Designing an antibody against Integrator complex subunit 8-like protein

The target is Integrator complex subunit 8-like protein from Dictyostelium discoideum: MNKIFGVKIDSQQKKRQQSNKNLTVFNNGRYLIYIGDIHFDRKFHREALRYYLLGCGLETAFYSDPVKTSVTNSKYLTFLSRRIFDCFYFLRAPMQAIVVSQFFGNLNQTCLVSFKIIQEEYYQLDTNYFQYIWELPLLEILLTTFTKQKDLKKIYLINQIISNPIINENNHPDIRKNFIKNTKHNFWKAISSNYLLQ

The starting antibody Fv, numbered sequentially along each chain: VH: QVQLQESGPGLVRPSQTLSLTCTVSGYSISSDYYWSWVRQPPGRGLEWIGYIYYRGSTYYNPSLKSRVTMLRDTSKNQFSLRLSSVTAADTAVYYCAREYDYLSDAFDIWGQGSLVTVSS VL: DIQMTQSPSSLSASVGDRVTITCRASQSIYDYLNWYQQKPGKAPKLLIYAASDLQSGVPSRFSGSGSGTDFTFTISSLQPEDIATYYCQQSYSTPYTFGQGTKVEIK

Predicted structure:
Amino acid sequence: MNKIFGVKIDSQQKKRQQSNKNLTVFNNGRYLIYIGDIHFDRKFHREALRYYLLGCGLETAFYSDPVKTSVTNSKYLTFLSRRIFDCFYFLRAPMQAIVVSQFFGNLNQTCLVSFKIIQEEYYQLDTNYFQYIWELPLLEILLTTFTKQKDLKKIYLINQIISNPIINENNHPDIRKNFIKNTKHNFWKAISSNYLLQ
Amino acid sequence: QVQLQESGPGLVRPSQTLSLTCTVSGYSISSDYYWSWVRQPPGRGLEWIGYIYYRGSTYYNPSLKSRVTMLRDTSKNQFSLRLSSVTAADTAVYYCAREYDYLSDAFDIWGQGSLVTVSS
Amino acid sequence: DIQMTQSPSSLSASVGDRVTITCRASQSIYDYLNWYQQKPGKAPKLLIYAASDLQSGVPSRFSGSGSGTDFTFTISSLQPEDIATYYCQQSYSTPYTFGQGTKVEIK
């Protein structure tokens, strides 16, 4: 897999370090992300993931307030999501990588990289993470793939998500947007619990 | 690189229908985003009119909903505004704009604007 | 509908001055507050989103703060090219609504 995620984080981390001269090292979420990059470059993807998630937690108040969802929509999180995607990919967690691709801020890129993973890994996709897919084109790719493979359980699970009236594009936009915000928040809580505590 | 440009008549008679088209270059309107219309009466503030979603659904400001229709032509990569039964109060600069949910649903790209005057 | 109230409606300041504009929402909008600059005859330009996040390519003299109902936009050192009208806009709930604007002039 070629690097889909950019490697421009280093220059932004230098700028952040210079602007944070009064912050302590232990409580600086951006510094933790820099440490994550060091581990990533050494191919220690599990440790890189821990530092990325901890740094993201400090920048987002540990995902404690879903009404502060703007952090999950910021371009800062877009950069971080690409590094986290790479970590999940190299750790052989393809479904988590597919969920994270939805944070890229580029739906075409999300569908492109996720389609490749789905075609290669469809039989291994962890159904516990299906609830965190909110992009309708991605749900359609999943449904088409599982239909071709005649995987009735996964077809049923994807259809339950698609049939939910909350994600219907004709529904009131505030309802749909709030569901997506809560889903993003719940996903970050889940991966932080699974990968920071373990 | 992504550009939006409004086009349409600059003068509309009262009670007629105002029609404007936004042409988008550098990005397909059916690939992502919310595609909005915003207007600004001369010397006054901005009013959001509504959007058309990349999948085709629409939502309109309730204050204008009874008079607004938005459509798109994906083959020309255009989306349009129709405002019926116009009065002088509808005189404004009309902007098309892109809403980007990863920027807190802000309008990150705007057209140049098109002045539409409603007068006899 | 969420009403957005800006103050002042206009101000005059000298080059190099610190300029502060406030925006108040009629109910909590958390941090879903965006700031736009509009120069005469031009379309609005996004400066700040999510109350405090600076849009790419926007000079660092621009900043924003606040959450809930009370928000502040600051130009740390006013420049001649900053003559414009500034608008806040909430993106928490449809219909999206704008403040009435603050016209900034050079003395």
């Amino acid at each position: 897999m070629n690097k889909i995620f950019g490697v421009k984080i280093d220059s932004q981390q230098k700028k952040r370090q210079q602007s944070n001269k009064n912050l302590t090292v232990f409580n600086n979420g951006r510094y933790l992300i820099y440490i994550g990059d060091i581990h990533f470059d050494r191919k220690f993807h599990r440790e890189a993931l821990r530092y990325y998630l901890l740094g993201c937690g400090l920048e987002t108040a540990f995902y404690s307030d879903p009404v502060k969802t703007s952090v999950t929509n910021s371009k800062y999180l877009t950069f971080l999501s690409r590094r986290i995607f790479d970590c999940f990919y190299f750790l052989r967690a393809p479904m988590q990588a597919i969920v994270v691709s939805q944070f890229f801020g580029n739906l075409n890129q999300t569908c492109l990289v996720s389609f490749k993973i789905i075609q290669e890994e469809y039989y291994q996709l962890d159904t516990n993470y299906f609830q965190y897919i909110w992009e309708l084109p991605l749900l359609e790719i999943l449904l088409t793939t599982f239909t071709k493979q005649k995987d009735l359980k996964k077809i049923y699970l994807i259809n339950q998500i698609i049939s939910n009236p909350i994600i219907n594009e004709n529904n009131h936009p505030d309802i749909r947007k709030n569901f997506i915000k809560n889903t993003k928040h719940n996903f970050w809580k889940a991966i932080s619990s699974n990968y920071l505590l373990q | 690189q992504v550009q939006l440009q409004e086009s349409g008549p600059g003068l509309v008679r009262p009670s007629q229908t105002l029609s404007l088209t936004c042409t988008v270059s550098g990005y397909s309107i059916s690939s992502d985003y919310y595609w909005s219309w915003v207007r600004q009466p001369p010397g006054r503030g901005l009013e959001w009119i509504g959007y058309i979603y990349y999948r085709g659904s629409t939502y309109y400001n309730p204050s204008l909903k009874s008079r607004v229709t938005m459509l798109r032509d994906t083959s020309k990569n255009q989306f349009s505004l129709r405002l019926s039964s116009v009065t002088a109060a509808d005189t404004a600069v009309y902007y098309c704009a892109r809403e980007y949910d990863y920027l807190s649903d802000a309008f990150d790209i705007w057209g140049q604007g098109s002045l539409v005057t409603v007068s006899s | 509908d969420i009403q957005m109230t800006q103050s002042p409606s206009s101000l005059s300041a000298s080059v190099g001055d610190r300029v502060t504009i406030t925006c108040r929402a009629s109910q909590s909008i958390y941090d879903y507050l965006n700031w736009y600059q509009q120069k005469p005859g031009k379309a609005p330009k996004l400066l700040i989103y999510a109350a405090s996040d600076l849009q790419s390519g926007v000079p660092s003299r621009f900043s924003g703060s606040g959450s809930g109902t009370d928000f502040t936009f600051t130009i740390s050192s006013l420049q001649p090219e900053d003559i414009a009208t500034y608008y806040c806009q909430q993106s928490y709930s449809t219909p999206y609504t704008f403040g009435q604007g603050t016209k900034v002039e050079i003395k």

All structures and binding effects below are computed predictions, and experiments might tell a different story.

Problem: What happens when heavy-chain D32->R and L103->F are made together?

Solution: The predicted effect is neutral. R32 stays against target L107 and adds a salt bridge to target E135. Where L103 only grazed target N73, the larger F103 rests on N73, S74, K75 and T78. Losses nearby may offset these gains, as heavy-chain Y102 lets go of target Q102 and F103. The starting design stays.

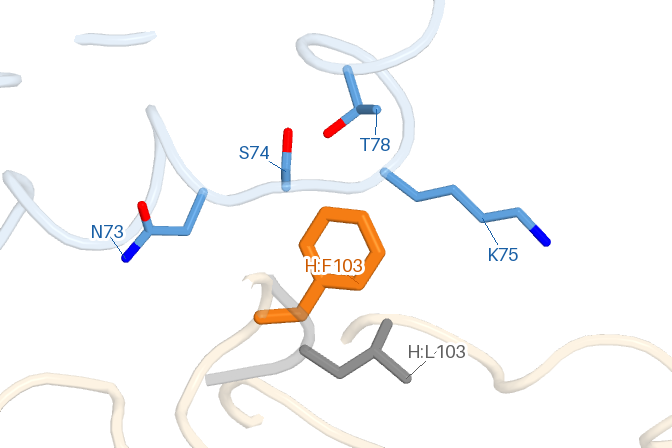
Heavy-chain L103->F beside target N73, S74, K75 and T78, with the old side chain gray, the new one orange and target residues blue. These views use one predicted model apiece and draw its polar contacts as dashes; the text follows the consensus of the predictions, so the two can differ.

Problem: What about heavy-chain D32->R and L103->W with light-chain Y92->W?

Solution: The predicted effect is slightly positive. R32 again pairs with target E135, and W103 lies against target S74 and K75. Light-chain Y92 hardly reached target D174, whereas W92 meets target K68, T69 and K181. The pose shifts, and heavy-chain Y102 now hydrogen-bonds to the target backbone at N106 and L107. Broad rings plausibly suit the long carbon stems of these lysines, though no single change can take the credit. This becomes the best design so far.

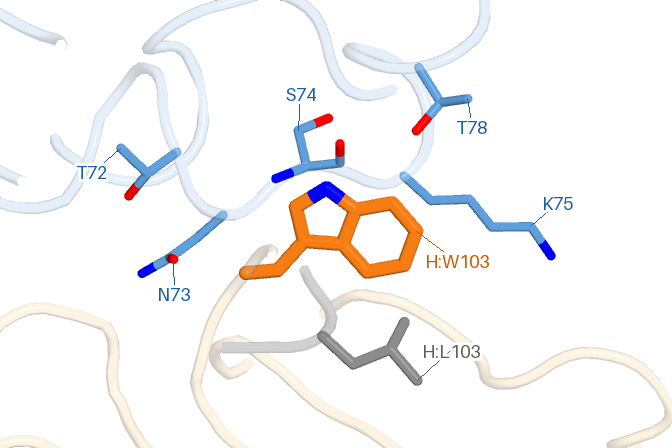
Heavy-chain L103->W near target N73, S74, K75 and T78, with the old binder laid onto the new pose.

Problem: How does the design respond to heavy-chain D105->E and light-chain Y30->S?

Solution: The predicted effect is negative. D105 formed a salt bridge with target K177, but in the shifted pose E105 only brushes K177 and K181. The small S30 also gives up the tyrosine's packing against target P66 and T69. Glutamate keeps the charge, so its extra length may spoil the bridge's geometry, but this variant does not separate the changes. Neither is kept.

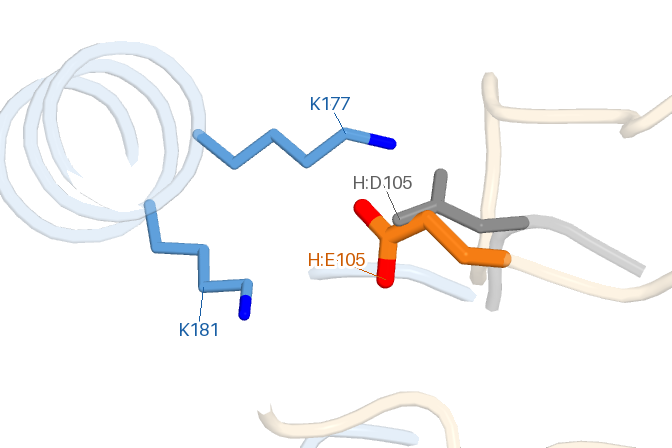
Heavy-chain D105->E with target K177 and K181.

Problem: What follows from heavy-chain Y100->Q and light-chain Y96->D?

Solution: The predicted effect is strongly negative. Y100 hydrogen-bonded to the backbone of target G105, and Y96 to target K177. The variant cannot be placed reliably on the target, so its contacts are unknown. An aspartate near a lysine sounds attractive, but it is much shorter than tyrosine and may not reach. Either change could be responsible, and both are dropped.

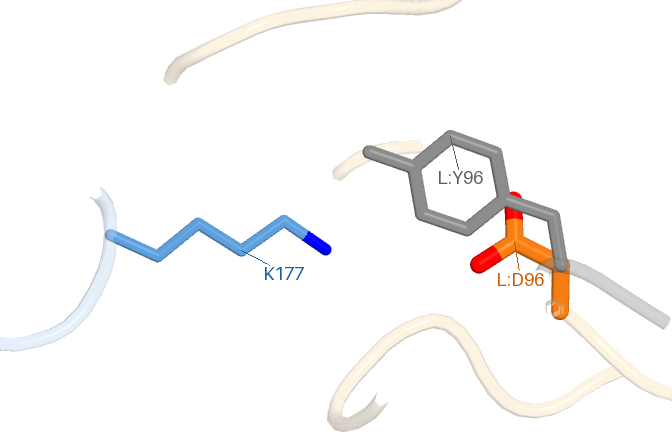
Light-chain Y96->D with target K177.

Problem: How does heavy-chain W103->Y fare alongside light-chain Y30->S and A50->D?

Solution: Together they have a negative predicted effect. The ring at 103 moves from target S74 and K75 to N73 and T78. S30 trades packing against target P66 and T69 for a hydrogen bond to the V67 backbone. D50, like the alanine, only skims target N73, so it brings a charge with no evident partner. Heavy-chain Y100 also loses its bond to target G105. The cause is unresolved, and the variant is set aside.

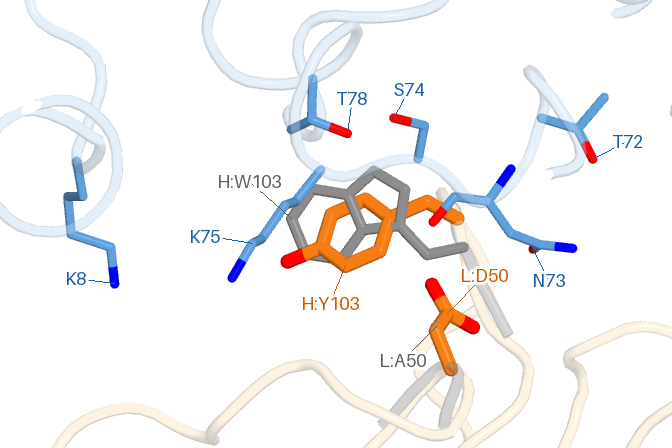
Heavy-chain W103->Y and light-chain A50->D near target N73, S74, K75 and T78.

Problem: And if heavy-chain W103->Y and light-chain Y30->S come with heavy-chain Y54->W?

Solution: The predicted effect is positive. Y103 keeps the tryptophan's contacts with target S74 and K75 and adds N73. Light-chain Y49 now meets target K75, and the backbone of light-chain W92 bonds to target K181. S30 has only faint contact with target K68 and T69, while W54 loses even the tyrosine's light touch on target L136 and P137.

Direct contacts therefore give W54 no obvious role, and the contrast with the previous variant may instead reflect leaving light-chain A50 alone. All three changes enter the best design so far.

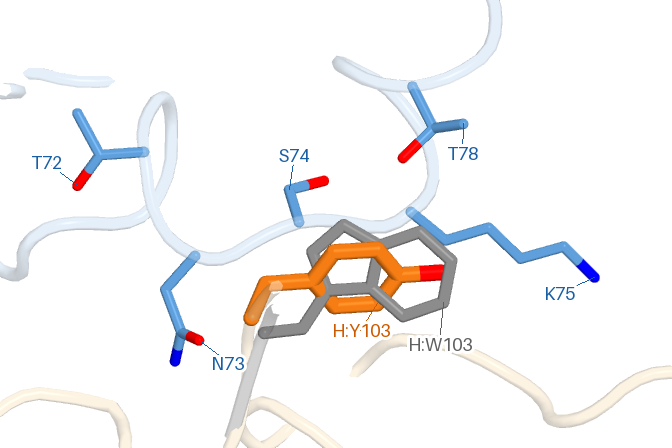
Heavy-chain W103->Y among target T72, N73, S74, K75 and T78.

Problem: What does heavy-chain S31->D do on its own?

Solution: Its predicted effect is negative. Serine and aspartate both just graze target L107, so the local contact does not explain it. Elsewhere, some contacts form, but heavy-chain S104 loses its backbone bond to target N73 and light-chain Y49 leaves target K75. The added charge may disturb the fit indirectly. S31 stays.

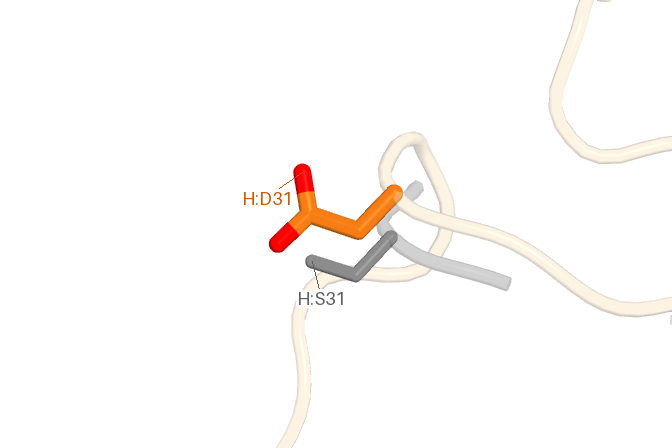
Heavy-chain S31->D, with no target residue close enough to draw.

Problem: What comes of heavy-chain Y53->N and S104->H?

Solution: This pair has a strongly negative predicted effect. Y53 lay against target E169 and R176, and the shorter N53 scarcely reaches E169. H104 presses against target T69 and N73 but lacks the serine's backbone bond to N73. Heavy-chain Y34, Y51 and R55 also lose packing against target K177, P173 and L136, respectively. Removing a ring in one place and adding bulk in another seems to unsettle the wider interface. Both changes are discarded.

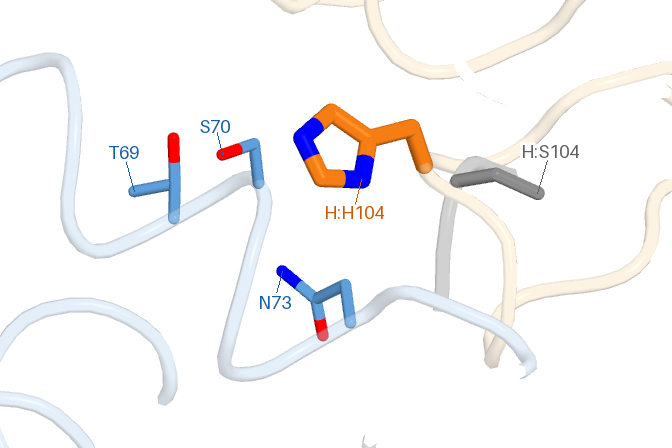
Heavy-chain S104->H beside target T69, S70 and N73.

Problem: Where do light-chain S30->V and D53->N lead?

Solution: Predicted binding is about the same. V30 makes a hydrophobic contact with target V67 and leans on K68, which serine only brushed. D53 hydrogen-bonded to target S74 and the K75 backbone, while N53 bonds to the backbone of N73 and K75. Meanwhile heavy-chain Y103 slips off target N73 and S74, so gains and losses may cancel. The best design so far is unchanged.

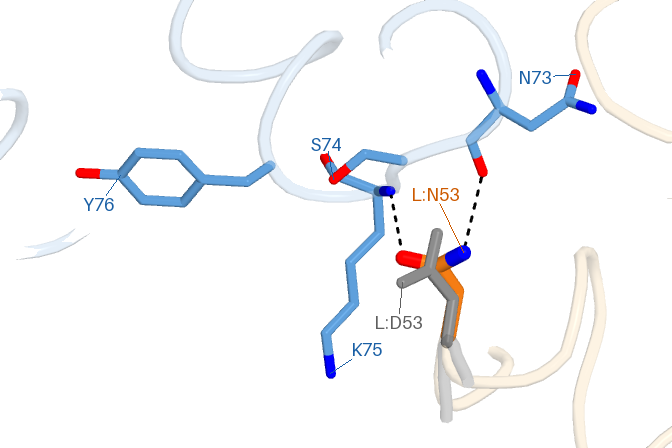
Light-chain D53->N beside target N73, S74, K75 and Y76.

Problem: What if light-chain D53->N is paired with heavy-chain W54->Y?

Solution: The predicted effect is neutral. N53 keeps the hydrogen bond to target S74 but loses the one to the K75 backbone. Y54 lightly touches target L107 and P137, where tryptophan had no lasting contact. Neither the charge nor the larger ring appears essential, and the variant is not adopted.

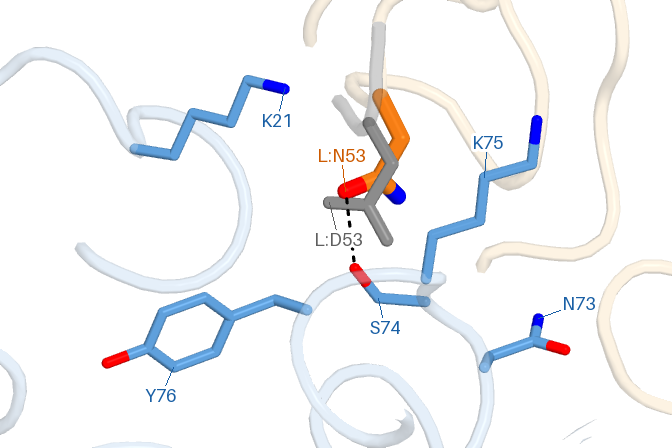
Light-chain D53->N with target K21, N73, S74, K75 and Y76.

Problem: How does heavy-chain S104->G combine with light-chain S30->V and D53->N?

Solution: The predicted effect is slightly positive. G104 preserves the backbone bond to target N73, V30 settles against target V67, and N53 gives up the aspartate's hydrogen bonds. The light-chain pair was neutral by itself, which points to glycine for the small gain in this setting. Having no side chain may help the loop fit against the target, although glycine makes no new contact. All three changes are carried forward.

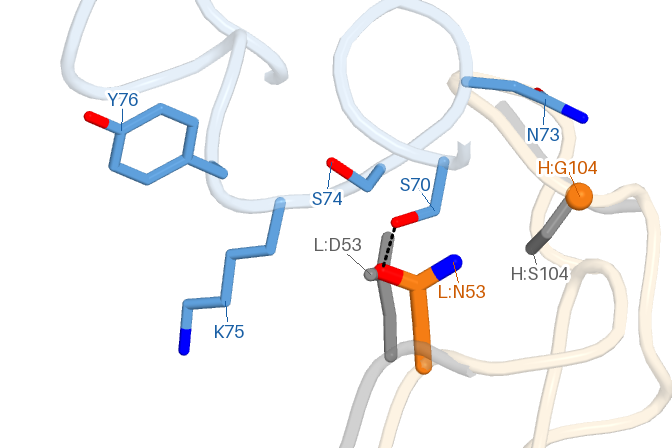
Light-chain D53->N and heavy-chain S104->G near target S70, N73, S74 and K75.

Problem: What does heavy-chain W54->Y do alone?

Solution: Predicted binding hardly moves. W54 now only skirts target P137, while Y54 rests on target L107, and heavy-chain R55 gains a salt bridge to target E140. The added contacts bring no clear benefit, suggesting that either ring serves here. W54 remains.

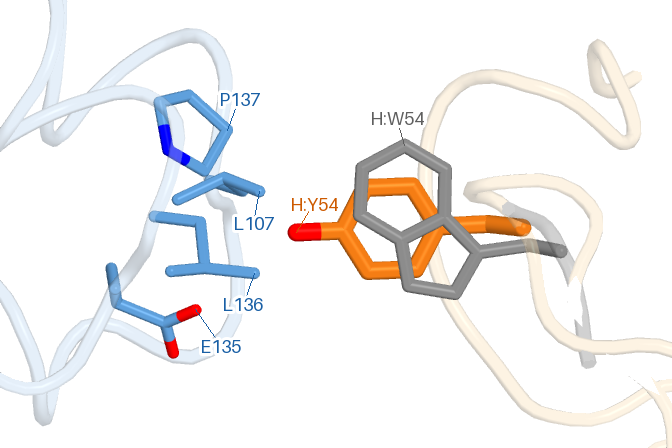
Heavy-chain W54->Y near target L107, E135, L136 and P137.

Problem: What happens when heavy-chain Y59->F removes a hydroxyl group?

Solution: The predicted effect is neutral. F59 loses the hydrogen bond to target H172 but still lies against H172 and P173. That bond seems to add little, perhaps because water can satisfy the same groups. Y59 is retained.

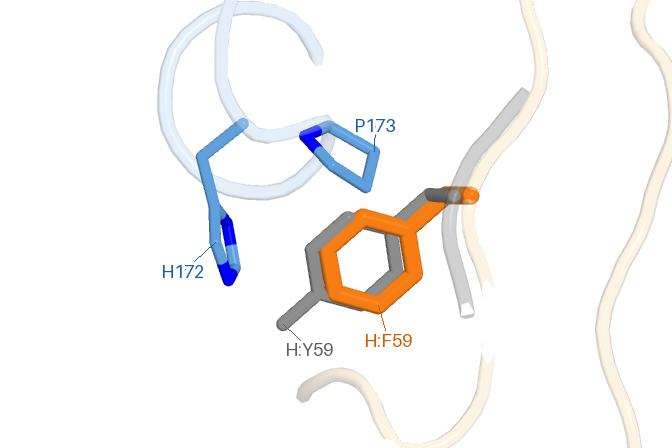
Heavy-chain Y59->F beside target H172 and P173.

Problem: What happens when heavy-chain Y59->W enlarges the ring?

Solution: Again, the predicted effect is negligible. W59 also covers target H172 and P173 without the hydrogen bond. All three aromatics share this packing, and extra size appears to offer nothing. Y59 stays.

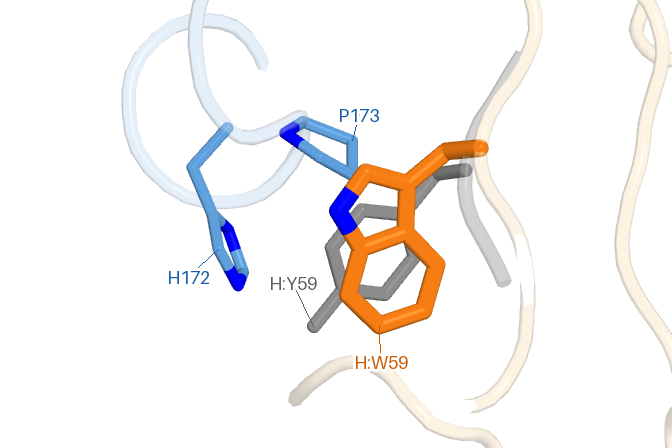
Heavy-chain Y59->W beside target H172 and P173.

The best design overall carries heavy-chain D32->R, Y54->W, L103->Y and S104->G, with light-chain Y30->V, D53->N and Y92->W. Relative to the start, the predicted effect is strongly positive, and the interface is modelled with confidence.

Its sequence is: VH: QVQLQESGPGLVRPSQTLSLTCTVSGYSISSRYYWSWVRQPPGRGLEWIGYIYWRGSTYYNPSLKSRVTMLRDTSKNQFSLRLSSVTAADTAVYYCAREYDYYGDAFDIWGQGSLVTVSS VL: DIQMTQSPSSLSASVGDRVTITCRASQSIVDYLNWYQQKPGKAPKLLIYAASNLQSGVPSRFSGSGSGTDFTFTISSLQPEDIATYYCQQSWSTPYTFGQGTKVEIK

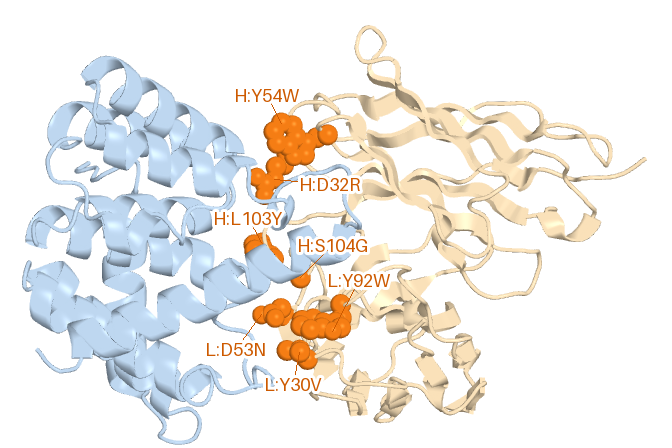
The final complex, with the target pale blue, the binder pale orange and side chains that differ from the start as orange spheres.

What does this target want? The predictions favor aromatic and polar side chains around its stretch from E169 to K181. Target K177 takes salt bridges from heavy-chain E99 and D105 and a hydrogen bond from light-chain Y96. Heavy-chain Y34, Y51, Y53 and Y59 supply rings along this stretch, as do light-chain Y32 and W92 at target K181. Heavy-chain R32 and R55 pair with target E135 and E169, while light-chain S93 and T94 hydrogen-bond to target D174. Several of these positions were never varied, so their roles rest on modelled contacts alone.

At target N73 to K75, the predictions favor an aromatic at heavy-chain 103, tyrosine in the best design, beside a tiny residue at 104. Neighboring heavy-chain Y102 holds the target from G105 to L107. There is latitude among the aromatics tried at heavy-chain 54 and 59, and between aspartate and asparagine at light-chain 53.

The predictions disfavor aspartate at heavy-chain 31. With less certainty, because the changes came in groups, they also argue against aspartate at light-chain 50 or 96, lengthening heavy-chain D105, adding bulk at heavy-chain 104, and replacing heavy-chain Y53 or Y100 with smaller polar side chains.